Fitting a minibinder to a helical face of gluconokinase

How does a binder grip a surface with so few large side chains to hold? This site on the GntK/IdnK-type gluconokinase from an unclassified Phenylobacterium was mostly helical and rich in alanine, with a tryptophan and a few charged residues among the small ones. A 75-residue minibinder had to cover the nonpolar parts while accommodating those charges.

Target sequence: MTPRTLIVVMGVAGSGKSTVGRAMADRLGLPFVEADDFHSAANREKMAAGRPLDDTDRKPWVASLCATLAESEAPVTVLACSALTPAVRRWLAAGFPGVVRYILLSGSAELIGARLAARRGHLVGQALLESQFAALTPPADALVTDVARPVEAVVAELCAELAEFAPH

Starting binder: SNFLSEEEKQEVLERARRLLRLAKKKLLAGEISKELAEEVMLAAIEYESAKEKGDDEKQKKLIERLDELEKEVLQ

A model of the two together, with the target as the first chain:
Amino acid sequence: MTPRTLIVVMGVAGSGKSTVGRAMADRLGLPFVEADDFHSAANREKMAAGRPLDDTDRKPWVASLCATLAESEAPVTVLACSALTPAVRRWLAAGFPGVVRYILLSGSAELIGARLAARRGHLVGQALLESQFAALTPPADALVTDVARPVEAVVAELCAELAEFAPH
Amino acid sequence: SNFLSEEEKQEVLERARRLLRLAKKKLLAGEISKELAEEVMLAAIEYESAKEKGDDEKQKKLIERLDELEKEVLQ
């Protein structure tokens, strides 16, 4: 039996995880899952208040996410998930029945902060963004891509790198 | 005191991972609820975290929890 693959599009808030992940999944014909859909109401409220989550907050989130991923037999799934810390990534690897691959959407704090401010118009997201950059420990085996480039170019490059995962 | 050696703690972690694989298989087959599978996944995550932190008391409680969950998964 061929092991399943989870392609995790990771990065800080505002890096474009959902936009890039969904576009890539659509072009490759793969299912797409949004990790933020699995946060509790308490987690969402905490993040909306600009407060970072801790591991107590994240453990149930990852467990719920992995239970949903386990309900599928799809050979490859694209996941948009911040996945900022080694602990979260270890939990994903333990909870997912297969191999996990990471794509890190990398950009400067200035670039990503400007993008967040343009969408929200204020500094409400700045404290959370700073905490996420502080927490980010890039995985050594991640495919790193620069989000300063146009989204269309990023998606095209990633689809070329990951063409082997497209179903026939 | 003499709770468990590092080797024995690793063996508990491997047992938790085996239970998680069984729960995933049964969930896909419709034999257990999603809620039970989530509880198994959470217990496995919590045990790994407690082992990493060296929290023996939490590990003891989680071993008992894993025993309970295994019985439910095997029903």

All structures and binding changes here came from computational predictions of each variant's interface, and none was measured. Each variant was compared with the working design, meaning the best so far, which was initially the starting binder. Edits always refer to the binder.

1. The Lys24Arg/Lys34Leu variant showed reduced predicted binding. Binder Lys24 had rested against target Ala70, Gly95 and Pro97 and hydrogen-bonded to the Gly95 backbone, while binder Lys34 had hydrogen-bonded to target Thr68. The variant could not be placed reliably. Leucine's side chain cannot form that bond to Thr68, but either edit could have been responsible.

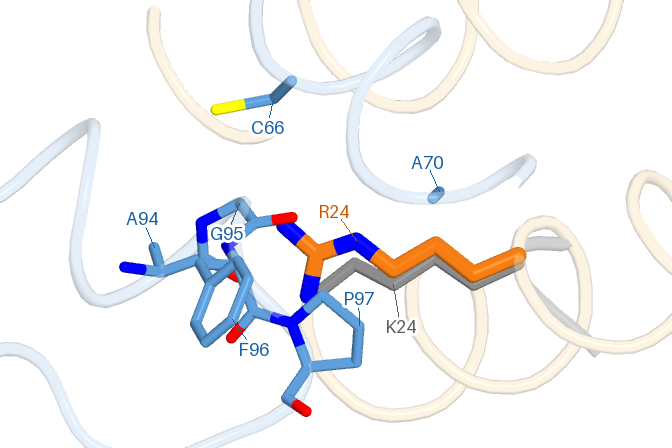
Lys24Arg overlaid on the earlier pose near target Ala70, Gly95 and Pro97, with the old side chain gray, the new one orange and target residues blue. These views use one predicted model apiece and draw its polar contacts as dashes; a bond that most other predictions lack is treated as absent in the text.

2. Relative to the working design, Leu28Ile/Leu42Val was predicted to bind worse. Binder Leu28 had contacted target Glu73, and binder Leu42 had leaned on target Lys59. Both replacements branch close to the backbone, changing the shape presented to the target, but no dependable complex emerged to show their contacts.

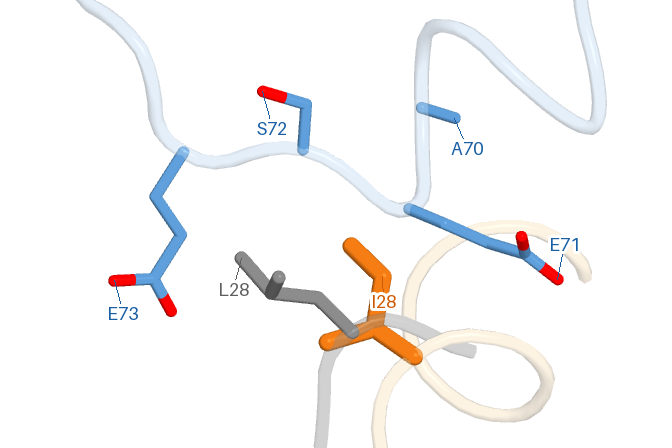
Leu28Ile beside target Ala70, Glu71, Ser72 and Glu73.

3. The computed effect of Leu42Val alone was detrimental, and the binding geometry was uncertain. Valine is one carbon shorter than leucine, so this particular design may have depended on the longer reach toward target Lys59.

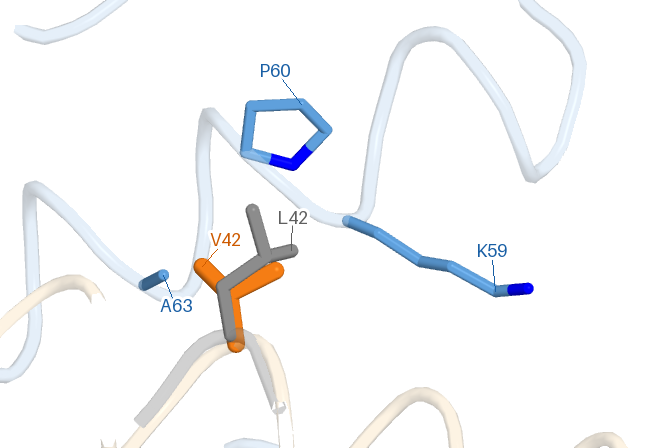
Leu42Val overlaid on the earlier pose near target Lys59, Pro60 and Ala63.

4. The Glu38His/Ile45Val variant showed weaker modelled binding. Binder Glu38 had lain against target Ser64 and Ala67, and binder Ile45 against target Lys59, Val62, Ala63 and Trp91. Valine would cover less of that largely nonpolar patch, though two edits and an unsettled pose left the cause open.

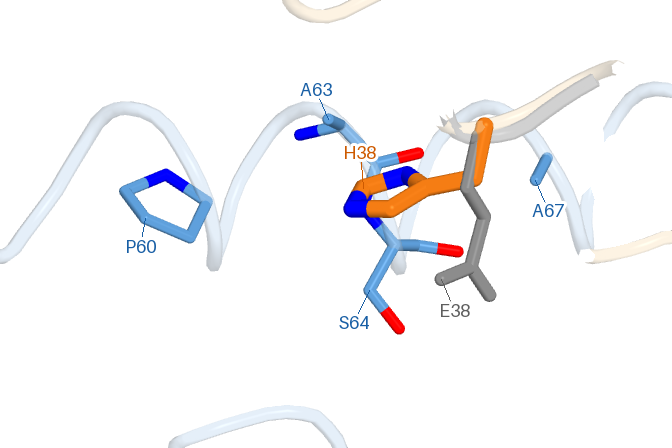
Glu38His overlaid on the earlier pose near target Ala63, Ser64 and Ala67.

5. Compared with the working design, Leu20Tyr/Leu27Arg was expected to bind worse. In the binder's first helix, Leu20 had grazed target Ala94 and Gly95, and Leu27 had contacted target Glu71. Arginine might have paired with that glutamate, but no reliable structure supported the idea. Either larger, more polar side chain may have fitted poorly.

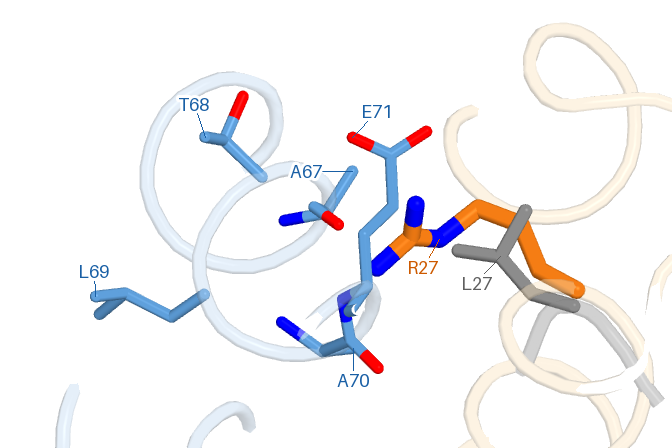
Leu27Arg overlaid on the earlier pose near target Ala67, Ala70 and Glu71.

6. The predicted effect of Leu28Arg was roughly neutral. Leucine's packing against target Glu73 gave way to glancing contacts with Ala70, Ser72 and Glu73, and binder Ile45 lost touch with target Val62. Position 28 seemed peripheral enough to tolerate a charge, but the edit was not kept.

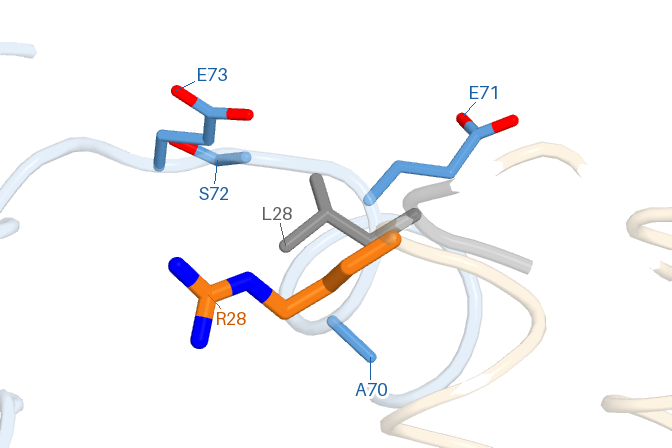
Leu28Arg beside target Ala70, Ser72 and Glu73.

7. The Glu38Tyr variant showed reduced computed binding and had no trustworthy placement. The glutamate had sat against target Ser64 and Ala67. Such small residues let helices approach closely, which may have left too little room for an aromatic ring.

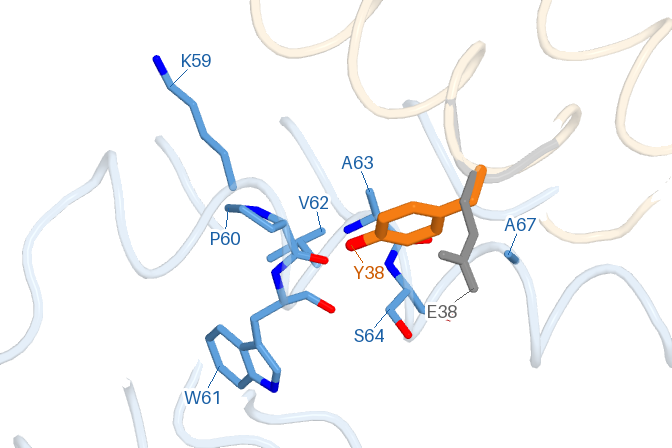
Glu38Tyr overlaid on the earlier pose near target Ala63, Ser64 and Ala67.

8. Against the working design, Lys34Arg/Ile45Glu was predicted to bind worse. Arginine could in principle have preserved lysine's hydrogen bond to target Thr68, whereas glutamate put a charge where isoleucine had met target Val62 and Trp91. Burying a carboxylate is costly, making that edit the likelier culprit, but it was not isolated and the new contacts were unresolved.

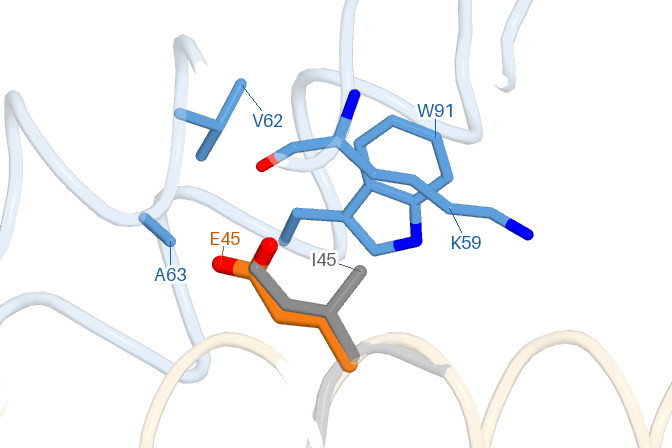
Ile45Glu overlaid on the earlier pose near target Lys59, Val62, Ala63 and Trp91.

9. The modelled effect of Leu28Ile/Ile45Trp on binding was strongly favorable, and both edits entered the working design. Binder Trp45 met the same target residues as isoleucine had (Lys59, Val62, Ala63 and Trp91), and its broad ring plausibly buried more of them. Binder position 28 switched from target Glu73 to Pro97, and binder Leu42 gained target Pro60. Meanwhile, binder Lys24 lost target Ala70, Pro97 and its hydrogen bond to Gly95. The interface appeared to have resettled, and neither edit could be credited alone.

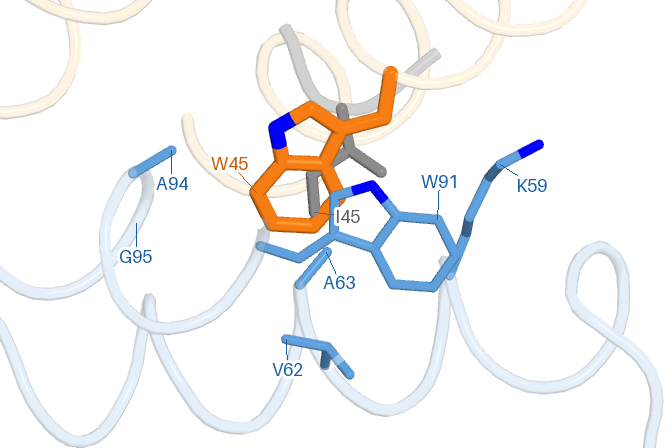
Ile45Trp among target Lys59, Val62, Ala63 and Trp91.

10. The Arg21Glu variant showed improved predicted binding and became the working design. The arginine had made no lasting target contact, and the glutamate only brushed target Ala94. Binder Met41 gained target Gly95, while binder Glu48 lost its salt bridge to target Arg90. The charge reversal may have acted indirectly, but these contacts did not clearly explain the gain.

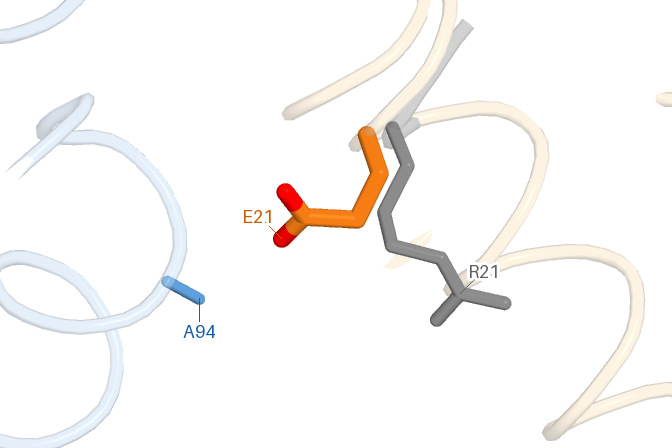
Arg21Glu beside target Ala94.

11. Relative to the working design, Leu27Trp was expected to bind far worse. Binder Leu27 had by now settled against target Ala67, Ala70 and Glu71, and with tryptophan no convincing complex formed. The large ring may have held the binder away from this alanine-lined stretch of helix.

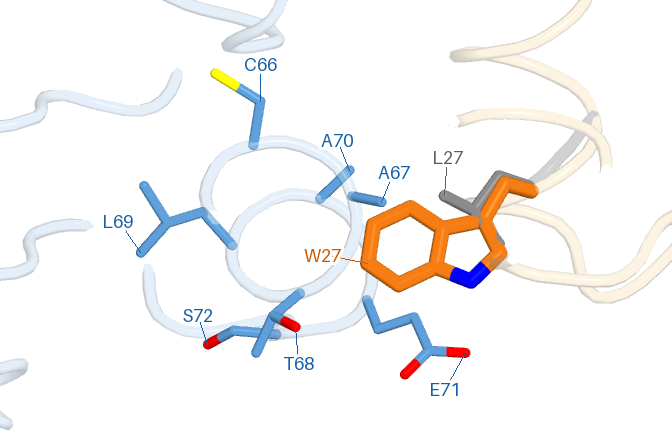
Leu27Trp overlaid on the earlier pose near target Ala67, Ala70 and Glu71.

12. The computed effect of Leu20Val/Trp45Val was severely detrimental, with no secure binding mode. Binder Leu20 had only skimmed target Ala94, whereas binder Trp45 had spanned target Lys59, Val62, Ala63, Trp91 and Gly95. Losing that coverage seemed the likelier cause, although the edits were not separated.

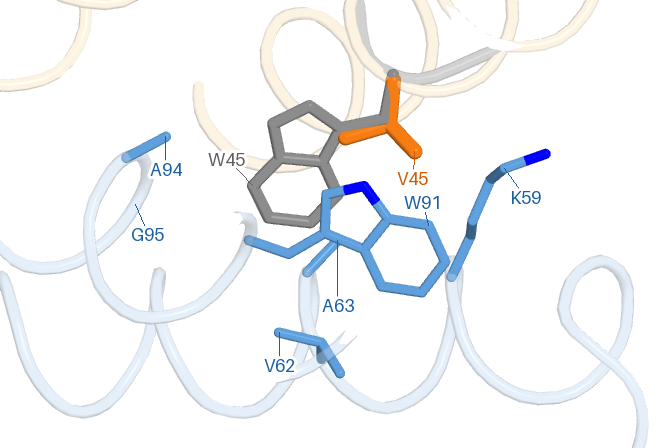
Trp45Val overlaid on the earlier pose near target Val62, Trp91 and Gly95.

13. The Leu20Ile/Leu27Phe variant showed greatly reduced predicted binding. Binder Ile20 still grazed target Ala94, and binder Phe27 kept target Ala70 and Glu71 but lost Ala67. Polar contacts actually grew: binder Lys24 hydrogen-bonded to the target's Phe96 backbone, and binder Lys34 gained a hydrogen bond to target Thr68 and a salt bridge to Glu71. A poor aromatic fit would agree with Leu27Trp, but the contacts did not account for so large a drop.

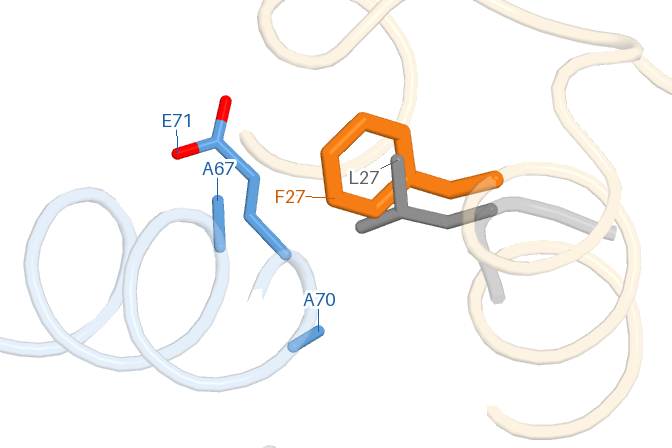
Leu27Phe beside target Ala67, Ala70 and Glu71.

14. Compared with the working design, Leu42Val was predicted to bind better, and it was kept. Leucine had pressed on target Lys59 and Pro60, while valine only lightly touched those and Ala63. Binder Ile28 gained target Ala70, binder Lys34 hydrogen-bonded to target Thr68, and binder Met41 lost target Gly95. The same edit had been unfavorable in variant 3, so its effect depended on context. Perhaps a smaller residue eased the fit once the bulky Trp45 sat one helical turn away.

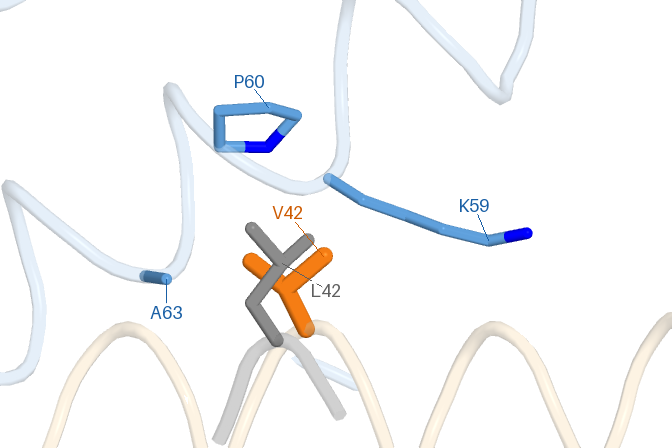
Leu42Val beside target Lys59, Pro60 and Ala63.

15. The modelled effect of Leu27Ala/Trp45Ile was strongly detrimental, and the binder's position became uncertain. The edits trimmed the side chains facing two target patches, one around Ala67 and Ala70 and the other around Val62 and Trp91. Lost nonpolar packing was a reasonable explanation, though each edit's share was unknown.

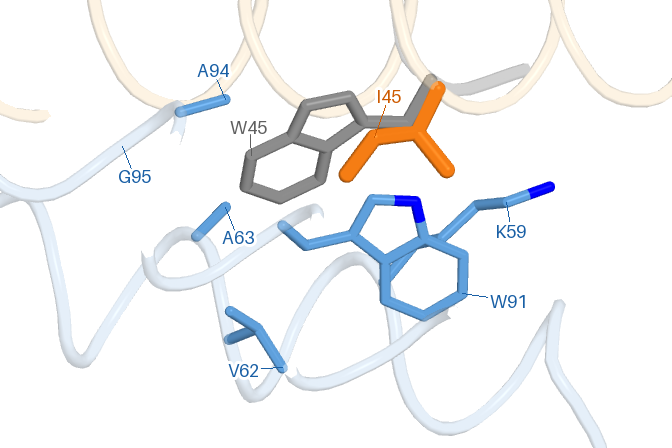
Trp45Ile overlaid on the earlier pose near target Lys59, Val62, Ala63 and Trp91.

The best design overall was variant 14, which carried Arg21Glu, Leu28Ile, Leu42Val and Ile45Trp and was predicted, with a confidently modelled interface, to bind far better than the start.

Final binder: SNFLSEEEKQEVLERARRLLELAKKKLIAGEISKELAEEVMVAAWEYESAKEKGDDEKQKKLIERLDELEKEVLQ

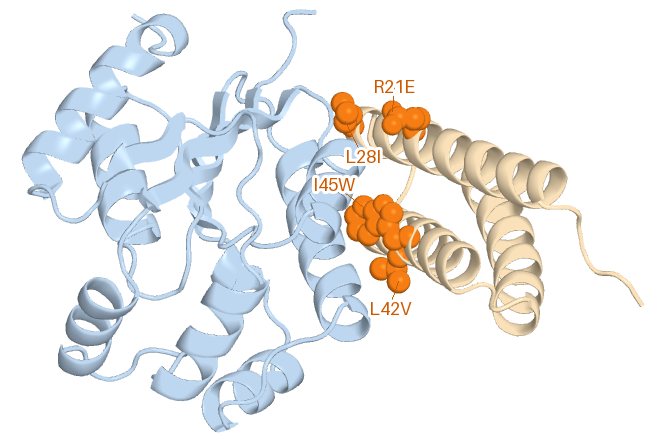
The final complex, with the target pale blue, the binder pale orange and side chains that differ from the start as orange spheres.

For this target, the predictions favored nonpolar packing sized to each patch. On the binder's second helix, that meant tryptophan at 45 against target Val62 and Trp91, with Met41 over target Ala63, Cys66 and Ala67. On the first, it meant leucine at 27 against target Ala67 and Ala70, with isoleucine at the more tolerant position 28 reaching target Pro97. Glutamate was preferred to arginine at binder position 21, and valine helped at 42 only in the later background containing Trp45.

Polar contacts surrounded that core, although none was tested alone. Binder Lys24 bonded to the target backbone at Ala94 and Phe96, binder Lys34 to target Thr68, binder Glu46 and Ser49 to target Lys59, and binder Glu52 to target Arg90.

The predictions argued against aromatic rings at binder positions 27 and 38, where leucine and glutamate respectively fared best. On the weaker evidence of paired edits, they also disfavored a smaller or charged residue at 45, alanine or arginine at 27, and replacing Leu20, Lys24 or Lys34.